# Mutating an antibody Fv against ScpB

The target was SMC-Scp complex subunit ScpB from an unclassified Mycobacterium.

Target sequence: MTEDLPEELPEIDLGIEIAEAAPMDADELGSVLEALLLVVDTPVTVEALGAATGQPVYRIAAKLQQMAEELAERDSGIDLRQNSEGWRMYTRARYAPYVEKLLLDGARSKLTRAALET

Starting VH and VL, each numbered sequentially: VH: QVQLVESGGGVVQPGRSLRLSCAASGFTFSSYDMHWVRQAPGKGLEWVALIAGYGFNRYYSDSVKGRFTISRDNSKNTLYLQLKSLRPDDTAVYYCVGEIYYTLNGYNDHWGQGTLVTVSS VL: DIQMTQSPSSLSASIGDRVTITCRASRHIHNFLNWYQHKPGRAPKLLIYEASKLQAGVPSRFSGSGSGTDFTFTISSLQPEDFATYYCQQIFDTPLAFGGGTKVDIK

Here is the predicted structure of the unmutated complex.
């Protein structure tokens, strides 16, 4: 992550200008948020995403809402939601049987391993 | 007590520059995205610019892009607007606005009382 | 850029009247719309955020509805202190934009 050569720079009385980072466009913001949401294991606030991206918090909120609606529109297996703790990706409820089966097979693998050791 | 106090307005000739300041108190300035909003005489509200609280990404209305620069100094709780190449249609009351958007508690904002910029010969 | 069309530009009403103001966005903005009250000599005051949510301390006679592109602001029973200019504002995408305003005058 490149922080922060900040967009506000030393005084420019000498005619020297320091280039500011280009504003992140909406498509790039969507990709960045997707990546951040993938790696978090708990809900994340729009404030925290604003801090991580340097973006205005309203822009984060608007983009997340749009992404959630787009995922729902195409029946993605990912259900992007907010709760009291923030935003997080969840599995879409209609696909719960598949997710539950995978998790149950993992639990059976642990039980089988424990049984073999006994 | 939240306060936003703008200063630096005045009468200037077209083509000149001016810097507005907004002193903030009574809230955590660094957590807020800050804006300038203006109102020309007899006109409605016009959004001018914003700067994020973190990372300081900046966005401008098309009417001021390339001429105005928004900046902030979180250590001084101060927002700035540098106005260059001023034109008569930049004449307005300029408001300093702080906004915060919470995941669950929604939206809140604070407004200053404004500072008048008059651009005339 | 998202354009906000607010109507009417002005209206006259009596105390106790129901007042309705509309705002239309040129693109889908979901519920990212604020309503402000602005009185001469004062800073604008946020009344409604997220299209329909009442800001703390704002009287319940104020309400908002709509999503997407069409939004409505209502004062259910106009009070003497409600004579002001009202603005919608989209906060979905930059550049942000206000509607043209609706001046509510005493009849």
């Amino acid at each position: 992550m490149t922080e922060d050569l900040p967009e506000e720079l030393p005084e420019i009385d000498l005619g020297i200008e320091i280039a500011e980072a280009a504003p992140m466009d909406a498509d790039e913001l969507g990709s960045v948020l997707e990546a951040l949401l993938l790696v978090v294991d708990t809900p994340v606030t729009v404030e925290a995403l604003g801090a991580a991206t340097g973006q205005p918090v309203y822009r984060i909120a608007a983009k997340l809402q749009q992404m959630a609606e787009e995922l729902a529109e195409r029946d993605s297996g990912i259900d992007l939601r907010q709760n009291s703790e923030g935003w997080r990706m969840y599995t879409r409820a209609r696909y719960a049987p598949y997710v539950e089966k995978l998790l149950l097979d993992g639990a059976r693998s642990k039980l089988t391993r424990a049984a073999l050791e006994t | 007590q939240v306060q936003l106090v703008e200063s630096g307005g005045g009468v200037v000739q077209p083509g000149r520059s001016l810097r507005l300041s907004c002193a903030a108190s009574g809230f955590t300035f660094s957590s807020y995205d800050m804006h300038w909003v203006r109102q020309a005489p007899g006109k409605g509200l016009e959004w001018v610019a914003l700067i994020a609280g973190y990372g300081f990404n900046r966005y401008y209305s098309d009417s001021v892009k390339g001429r105005f620069t928004i900046s902030r100094d979180n250590s001084k709780n101060t927002l700035y607007l540098q106005l260059k190449s001023l034109r008569p249609d930049d004449t307005a009351v300029y408001y300093c606005v702080g906004e915060i958007y919470y995941t669950l508690n929604g939206y809140n904002d604070h407004w200053g009382q404004g500072t008048l910029v008059t651009v005339s010969s | 850029d998202i354009q906000m069309t607010q109507s009417p530009s002005s209206l006259s009403a009596s105390i106790g009247d129901r007042v309705t103001i509309t705002c239309r966005a040129s693109r889908h903005i979901h519920n990212f719309l604020n309503w402000y009250q602005h009185k001469p000599g004062r800073a604008p005051k946020l009344l409604i955020y997220e299209a329909s949510k009442l800001q703390a301390g704002v009287p319940s006679r104020f309400s908002g509805s709509g999503s997407g592109t069409d939004f409505t602001f209502t004062i259910s029973s106009l009070q003497p202190e409600d004579f002001a200019t009202y603005y919608c504002q989209q906060i979905f995408d930059t550049p942000l934009a206000f509607g043209g305003g609706t001046k509510v005058d005493i009849k």

Every structure and ranking here was a computational prediction, and none was measured in an experiment.

## Step 1: VH T103->F, VL F92->N

VH T103, in CDR-H3, hydrogen-bonded to the target's E47 and V46 backbone, while VL F92, in CDR-L3, lay against target A62 and Q66. The double mutant ranked lower than the starting Fv, which remained the working design. It could not be placed reliably on the target. Losing either the threonine hydroxyl or the aromatic ring may have been responsible.

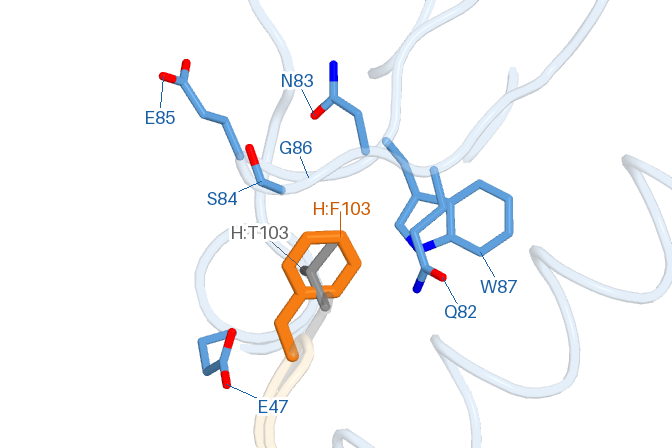
VH T103->F near target E47 and Q82 to W87, with the old side chain gray, the new one orange and target residues blue. Here and below, any dashes link polar atoms that lie close in one sampled model; the text follows the consensus of the predictions, so the two can differ.

## Step 2: VH A52->S, F56->H, N57->F, R58->K

All four mutations fell in CDR-H2. VH A52 rested on target Q55 and P56, VH F56 grazed target G54, VH N57 hydrogen-bonded to that glycine's backbone, and VH R58 formed a salt bridge with target E20. This set ranked lower, with no dependable pose. A phenylalanine side chain cannot make the asparagine's hydrogen bond, which was one possible cost among several.

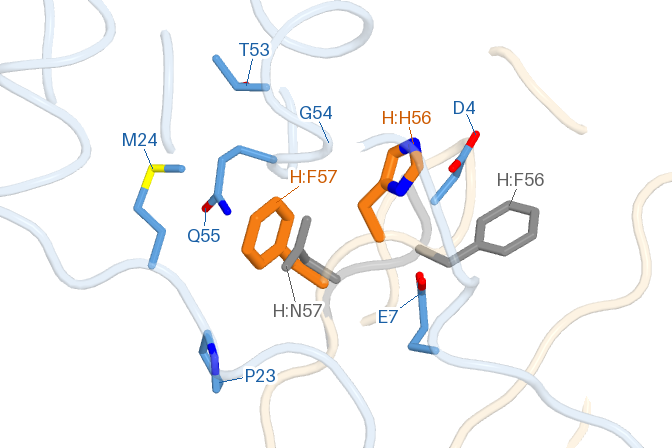
VH N57->F and F56->H, overlaid on the earlier pose near target P23, M24 and T53 to Q55.

## Step 3: VH A52->G, G55->R, Y101->R, VL F32->T

VH A52 sat on target Q55 and P56, and VH G55 brushed target G54. VH Y101 covered target V57 and A61, and VL F32 covered target A61, A62 and Q65. The variant ranked lower and its placement was uncertain. Removing two rings from a largely nonpolar stretch of helix may have hurt.

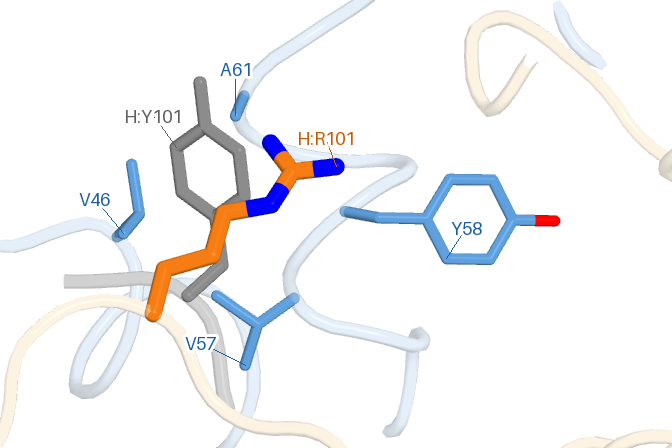
VH Y101->R, overlaid on the earlier pose beside target V46, V57, Y58 and A61.

## Step 4: VL F92->L

VL F92 leaned on target A62 and Q66. With leucine there, the design ranked lower, and no trustworthy pose emerged. Since this was the only mutation, hydrophobicity alone was apparently insufficient: the broad, flat ring probably covered the helix better than a branched chain.

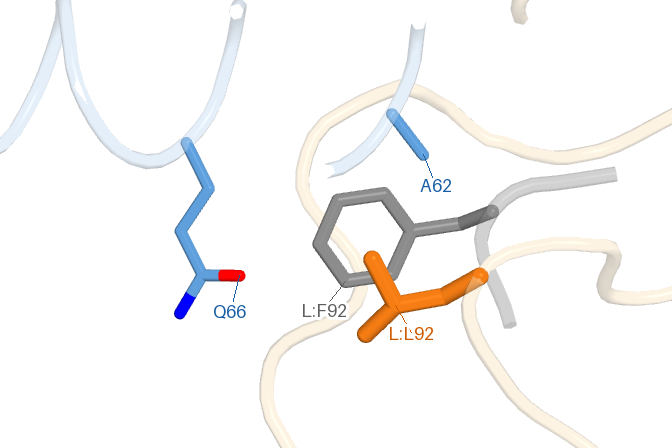
VL F92->L beside target A62 and Q66.

## Step 5: VH L50->P, Y59->P, L104->Q, VL F32->S

VH L50 touched target P56 and Y58. VH Y59 lay against target P23, P56 and R59 and hydrogen-bonded to target Q55 and R59. VH L104 met target S84, and VL F32 met target A61, A62 and Q65. The combination ranked lower, leaving the binding mode unresolved. It replaced four bulky side chains, and the prolines may also have distorted the strands flanking the CDR-H2 turn.

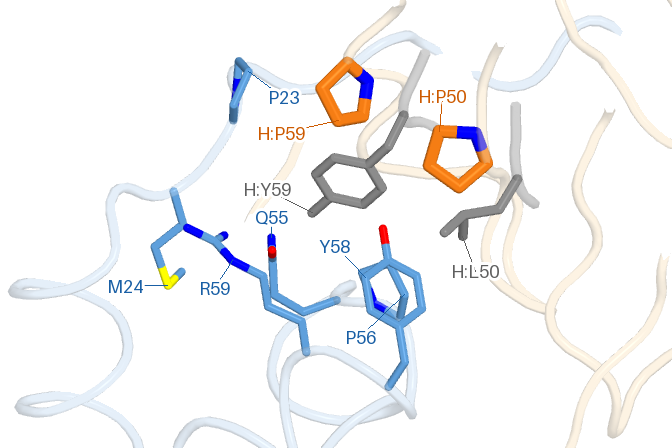
VH Y59->P and L50->P near target P23, M24, Q55, P56, Y58 and R59.

## Step 6: VL I91->M

VL I91, in CDR-L3, only skimmed target Y58 and A62. The methionine variant ranked higher and became the working design. VL M91 packed against target Y58, and VH T103 gained contact with target T45. Methionine's longer, flexible chain probably reached the ring more easily than the beta-branched isoleucine.

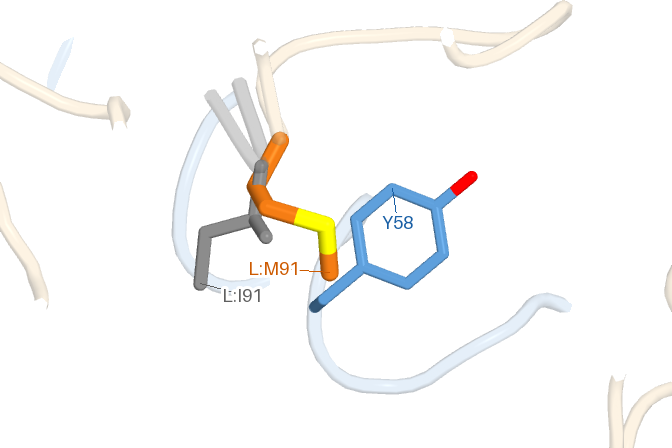
VL I91->M beside target Y58.

## Step 7: VH A52->M, R58->D, Y59->N, T103->Y

In the working design, VH A52 touched target P56, while VH R58 had no consistent partner. VH Y59 contacted target P23, P56, Q55 and R59, and VH T103 touched target T45 and hydrogen-bonded to E47. The result ranked far lower and lacked a credible pose. Crowding at VH 52 or 103 was plausible, as was repulsion between the new aspartate and this acidic target.

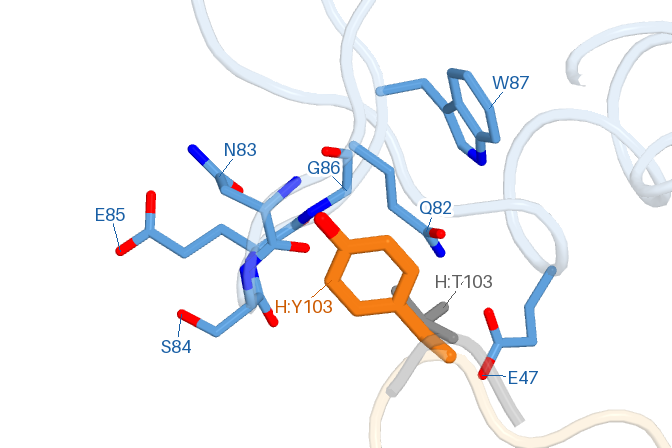
VH T103->Y, overlaid on the earlier pose near target E47 and Q82 to W87.

## Step 8: VH Y59->V, VL F32->Q

VH Y59 rested on target P23 and P56 and hydrogen-bonded to target Q55 and R59. VL F32, in CDR-L1, spanned target A61, A62 and Q65. This pair ranked higher and was carried forward alongside VL M91.

VH V59 made no lasting contact, VL Q32 touched only target A62, and the pose shifted. VH D33 gained packing on target V57, VH Y54 a hydrogen bond to target E47, and VH G55 a backbone hydrogen bond with target A21. Meanwhile, VH N57 lost its bond to target G54, VH T103 its bond to target E47, and VH L104 its contact with target S84. The mutated residues' own contacts did not explain the gain, which may have come from the repositioning.

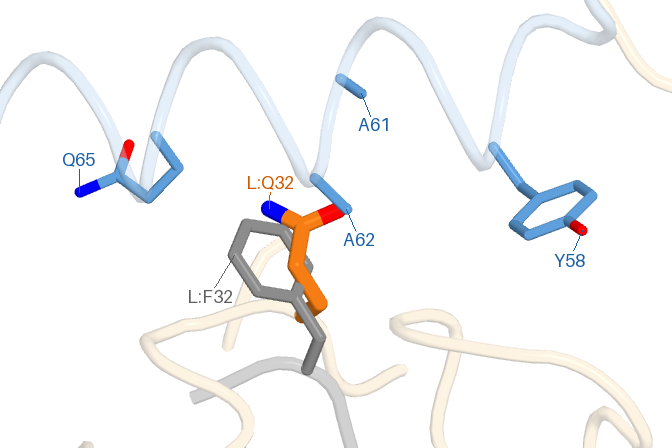
VL F32->Q beside target Y58, A61, A62 and Q65.

## Step 9: VH D33->E, Y54->V, R58->E, VL T94->I

VH D33 touched target P56 and V57 and hydrogen-bonded to the latter's backbone. VH Y54 lay along target E47, G50 and A51, bonding to E47. VH R58 touched target I16 and paired with E20, and VL T94 met target Y58.

The mutant ranked far lower and adopted a different pose. VH E33 formed a salt bridge with target R59, VH V54 grazed target A26 and D27, and VH E58 and VL I94 had no stable partners. One new salt bridge apparently could not replace the old network.

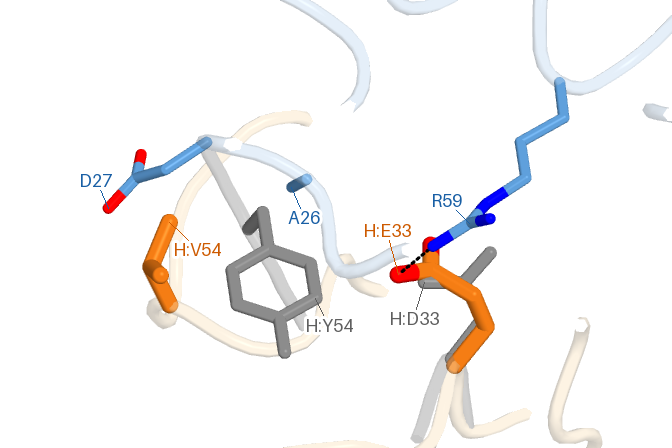
VH D33->E and Y54->V near target A26, D27 and R59, with the old binder overlaid on the new pose.

## Step 10: VH E99->F, VL E50->G

VH E99, in CDR-H3, touched target V57, while VL E50, in CDR-L2, scarcely reached target Q82. Replacing both gave a design that ranked far lower, with no well-defined placement. These sparse contacts offered little explanation, though the ring may have crowded the interface.

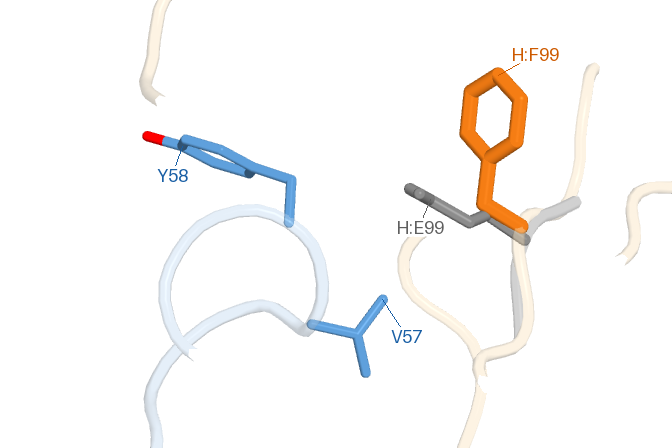
VH E99->F, overlaid on the earlier pose beside target V57 and Y58.

## Step 11: VH G55->A, R58->T, VL F92->W, L96->K

VH G55 shared a backbone hydrogen bond with target A21, and VH R58 engaged target I16 and E20. VL F92 touched target A62, and VL L96 touched target Y58. Together the mutations ranked far lower, and the prediction settled on no convincing pose. Possible costs included the lost salt bridge and a charge placed where leucine had met the tyrosine ring.

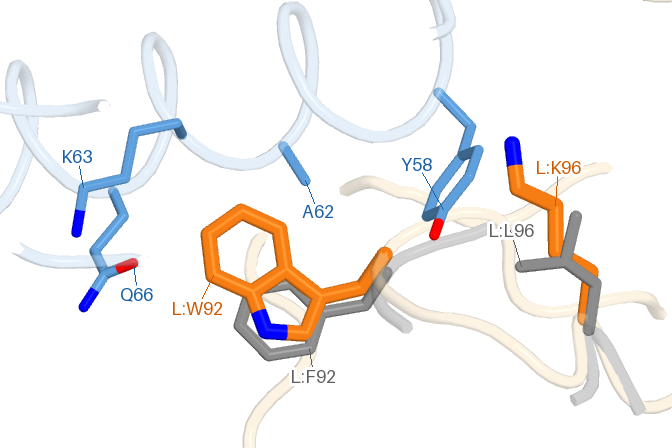
VL F92->W and L96->K, overlaid on the earlier pose near target Y58, A62, K63 and Q66.

## Step 12: VH L50->I, G55->N

VH L50 sat against target P56 and Y58, and the VH G55 backbone bonded to target A21. This variant ranked far lower and could not be positioned with confidence. Beta-branching may have spoiled the fit at VH 50, or the turn may have needed glycine's flexibility.

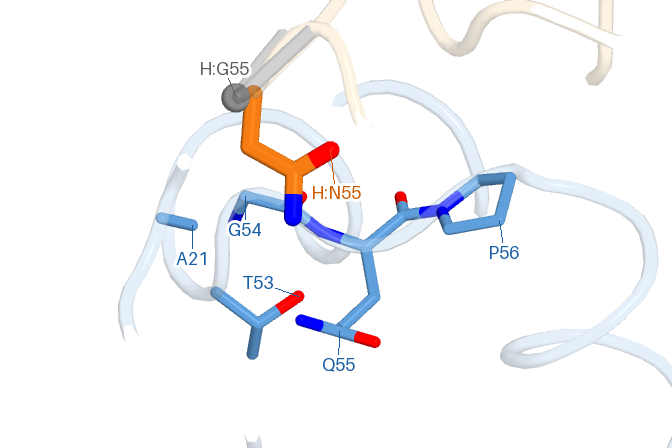
VH G55->N, overlaid on the earlier pose near target A21 and T53 to P56.

## Step 13: VH D33->A, VL D93->S

VH D33, in CDR-H1, contacted target P56 and V57 and accepted a hydrogen bond from the V57 backbone. VL D93 only brushed target Y58. Without the two aspartates, the design ranked far lower and had no reliable pose. The lost backbone bond was the likelier cause, though it was not tested alone.

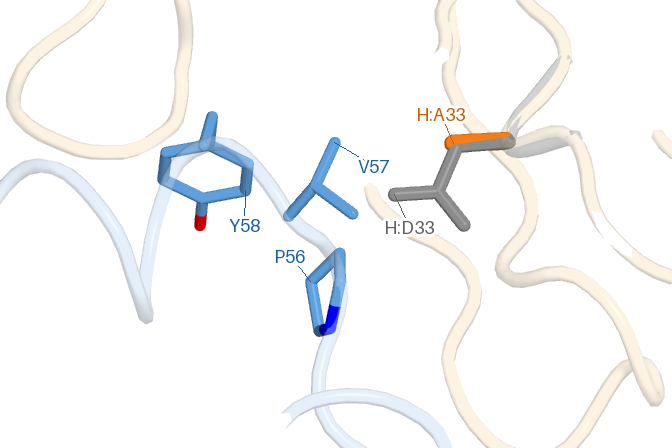
VH D33->A, overlaid on the earlier pose beside target P56, V57 and Y58.

## Step 14: VL Q32->F

VL Q32 touched only target A62. Restoring phenylalanine ranked far lower. The ring again covered target A61, A62 and Q65, and the pose shifted, bringing VH T103 to target V46 and Q82 and VH L104 to target S84. However, the three contacts gained in step 8 disappeared. With valine at VH 59, glutamine seemed to support an arrangement that phenylalanine did not.

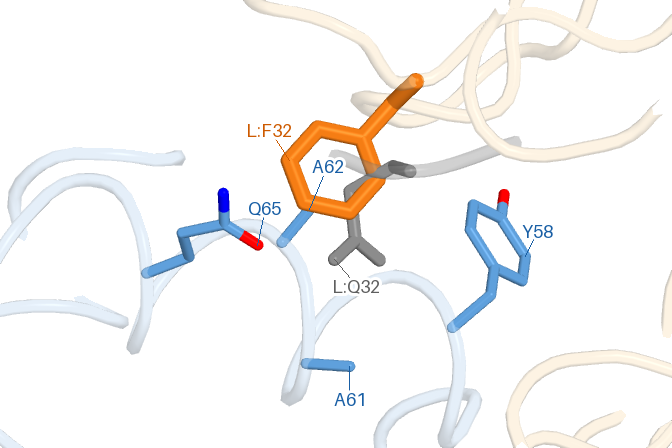
VL Q32->F beside target Y58, A61, A62 and Q65.

## Step 15: VL Q32->K

Lysine next replaced the same glutamine against target A62. It ranked far lower, so VL Q32 stayed. VL K32 kept that contact and added a hydrogen bond to target Q65, while VH T103, VH L104 and VL M91 gained packing. Yet VH D33 lost its packing on target V57, VH Y54 its bond to target E47, and VH N57 a bond to the target A21 backbone. The first two losses recurred from step 14, suggesting that this design depended on those contacts.

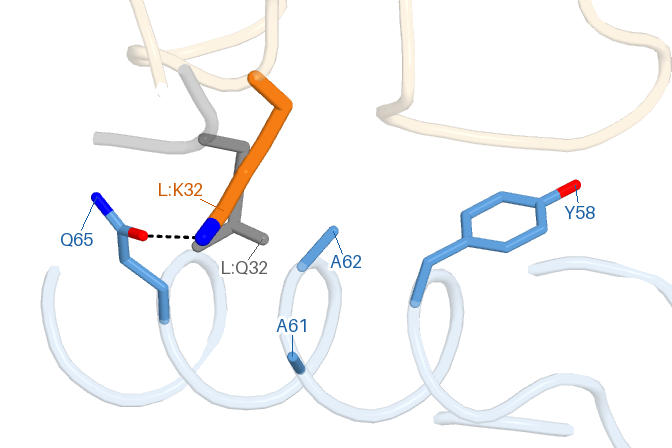
VL Q32->K beside target Y58, A61, A62 and Q65.

## Step 16: VH N57->S, V59->Y, VL H30->Y, Q32->F

VH N57 hydrogen-bonded to the target A21 backbone, and VH V59 had no regular contact. VL H30 touched target Q66 and E69, bonding to E69, and VL Q32 touched target A62. The four together ranked higher and became the working design.

The pose shifted. VH S57 touched target A21 and hydrogen-bonded to the G54 backbone through both its side chain and main chain. VH Y59 regained target P23, P56, Q55 and R59 and added a bond to the M24 backbone. VL Y30 lay on target Q66 and E69 without the hydrogen bond, and VL F32 again covered target A61, A62 and Q65.

VH D33 lost its packing on target V57 and VH Y54 its bond to target E47, but the richer CDR-H2 network may have compensated. Because two mutations reversed step 8, the net advance over step 6 came from VH S57 and VL Y30, whose contributions were not separated.

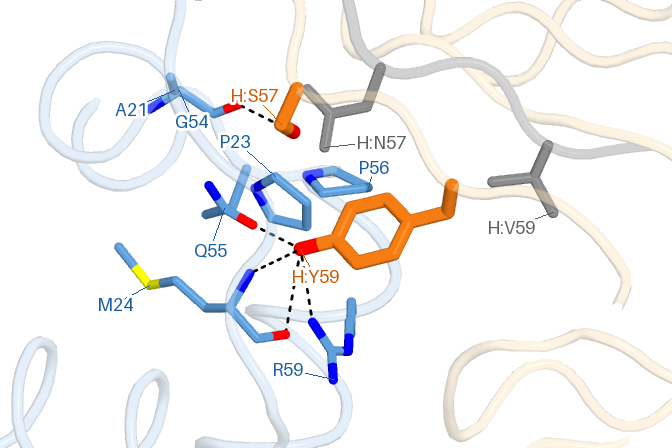
VH N57->S and V59->Y near target A21, P23, M24, G54, Q55, P56 and R59.

## The final design

The step 16 design was the best overall. It carried VH N57->S, VL H30->Y and VL I91->M and ranked far higher than the start, with moderate confidence in its predicted interface.

Final sequences: VH: QVQLVESGGGVVQPGRSLRLSCAASGFTFSSYDMHWVRQAPGKGLEWVALIAGYGFSRYYSDSVKGRFTISRDNSKNTLYLQLKSLRPDDTAVYYCVGEIYYTLNGYNDHWGQGTLVTVSS VL: DIQMTQSPSSLSASIGDRVTITCRASRHIYNFLNWYQHKPGRAPKLLIYEASKLQAGVPSRFSGSGSGTDFTFTISSLQPEDFATYYCQQMFDTPLAFGGGTKVDIK

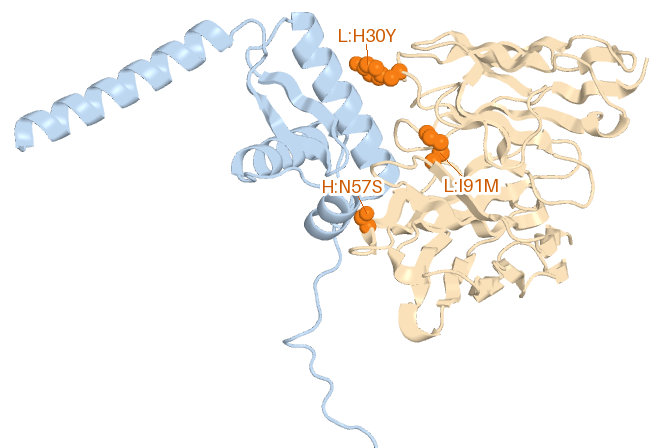
The whole final complex, with the target pale blue, the binder pale orange and side chains that differ from the start as orange spheres.

## What the predictions favored against ScpB

The predictions favored nonpolar cover over target P56 and the following helix. VH L50, VH Y101, VL M91 and VL L96 surrounded target Y58, with VL F32, F92 and Y30 continuing along the helix to E69. Single mutations supported methionine over isoleucine at VL 91 and phenylalanine over leucine at VL 92.

Exposed target backbone was met by small or polar residues: VH D33 at V57, VH G55 at A21, VH S57 at G54 and VH T103 at V46. VH Y59 supplied both a ring and hydrogen bonds, while VH R58 and VL D93 paired with target E20 and R59, respectively.

VL 32 depended on its context, with glutamine favored alongside VH V59 and phenylalanine present alongside VH Y59 in the best design. The predictions argued against changing one without considering the other. They also disfavored sets that put rings at VH 103, prolines around CDR-H2 or acids at VH 58, or that replaced VH D33 or G55, although none of those mutations was tested alone.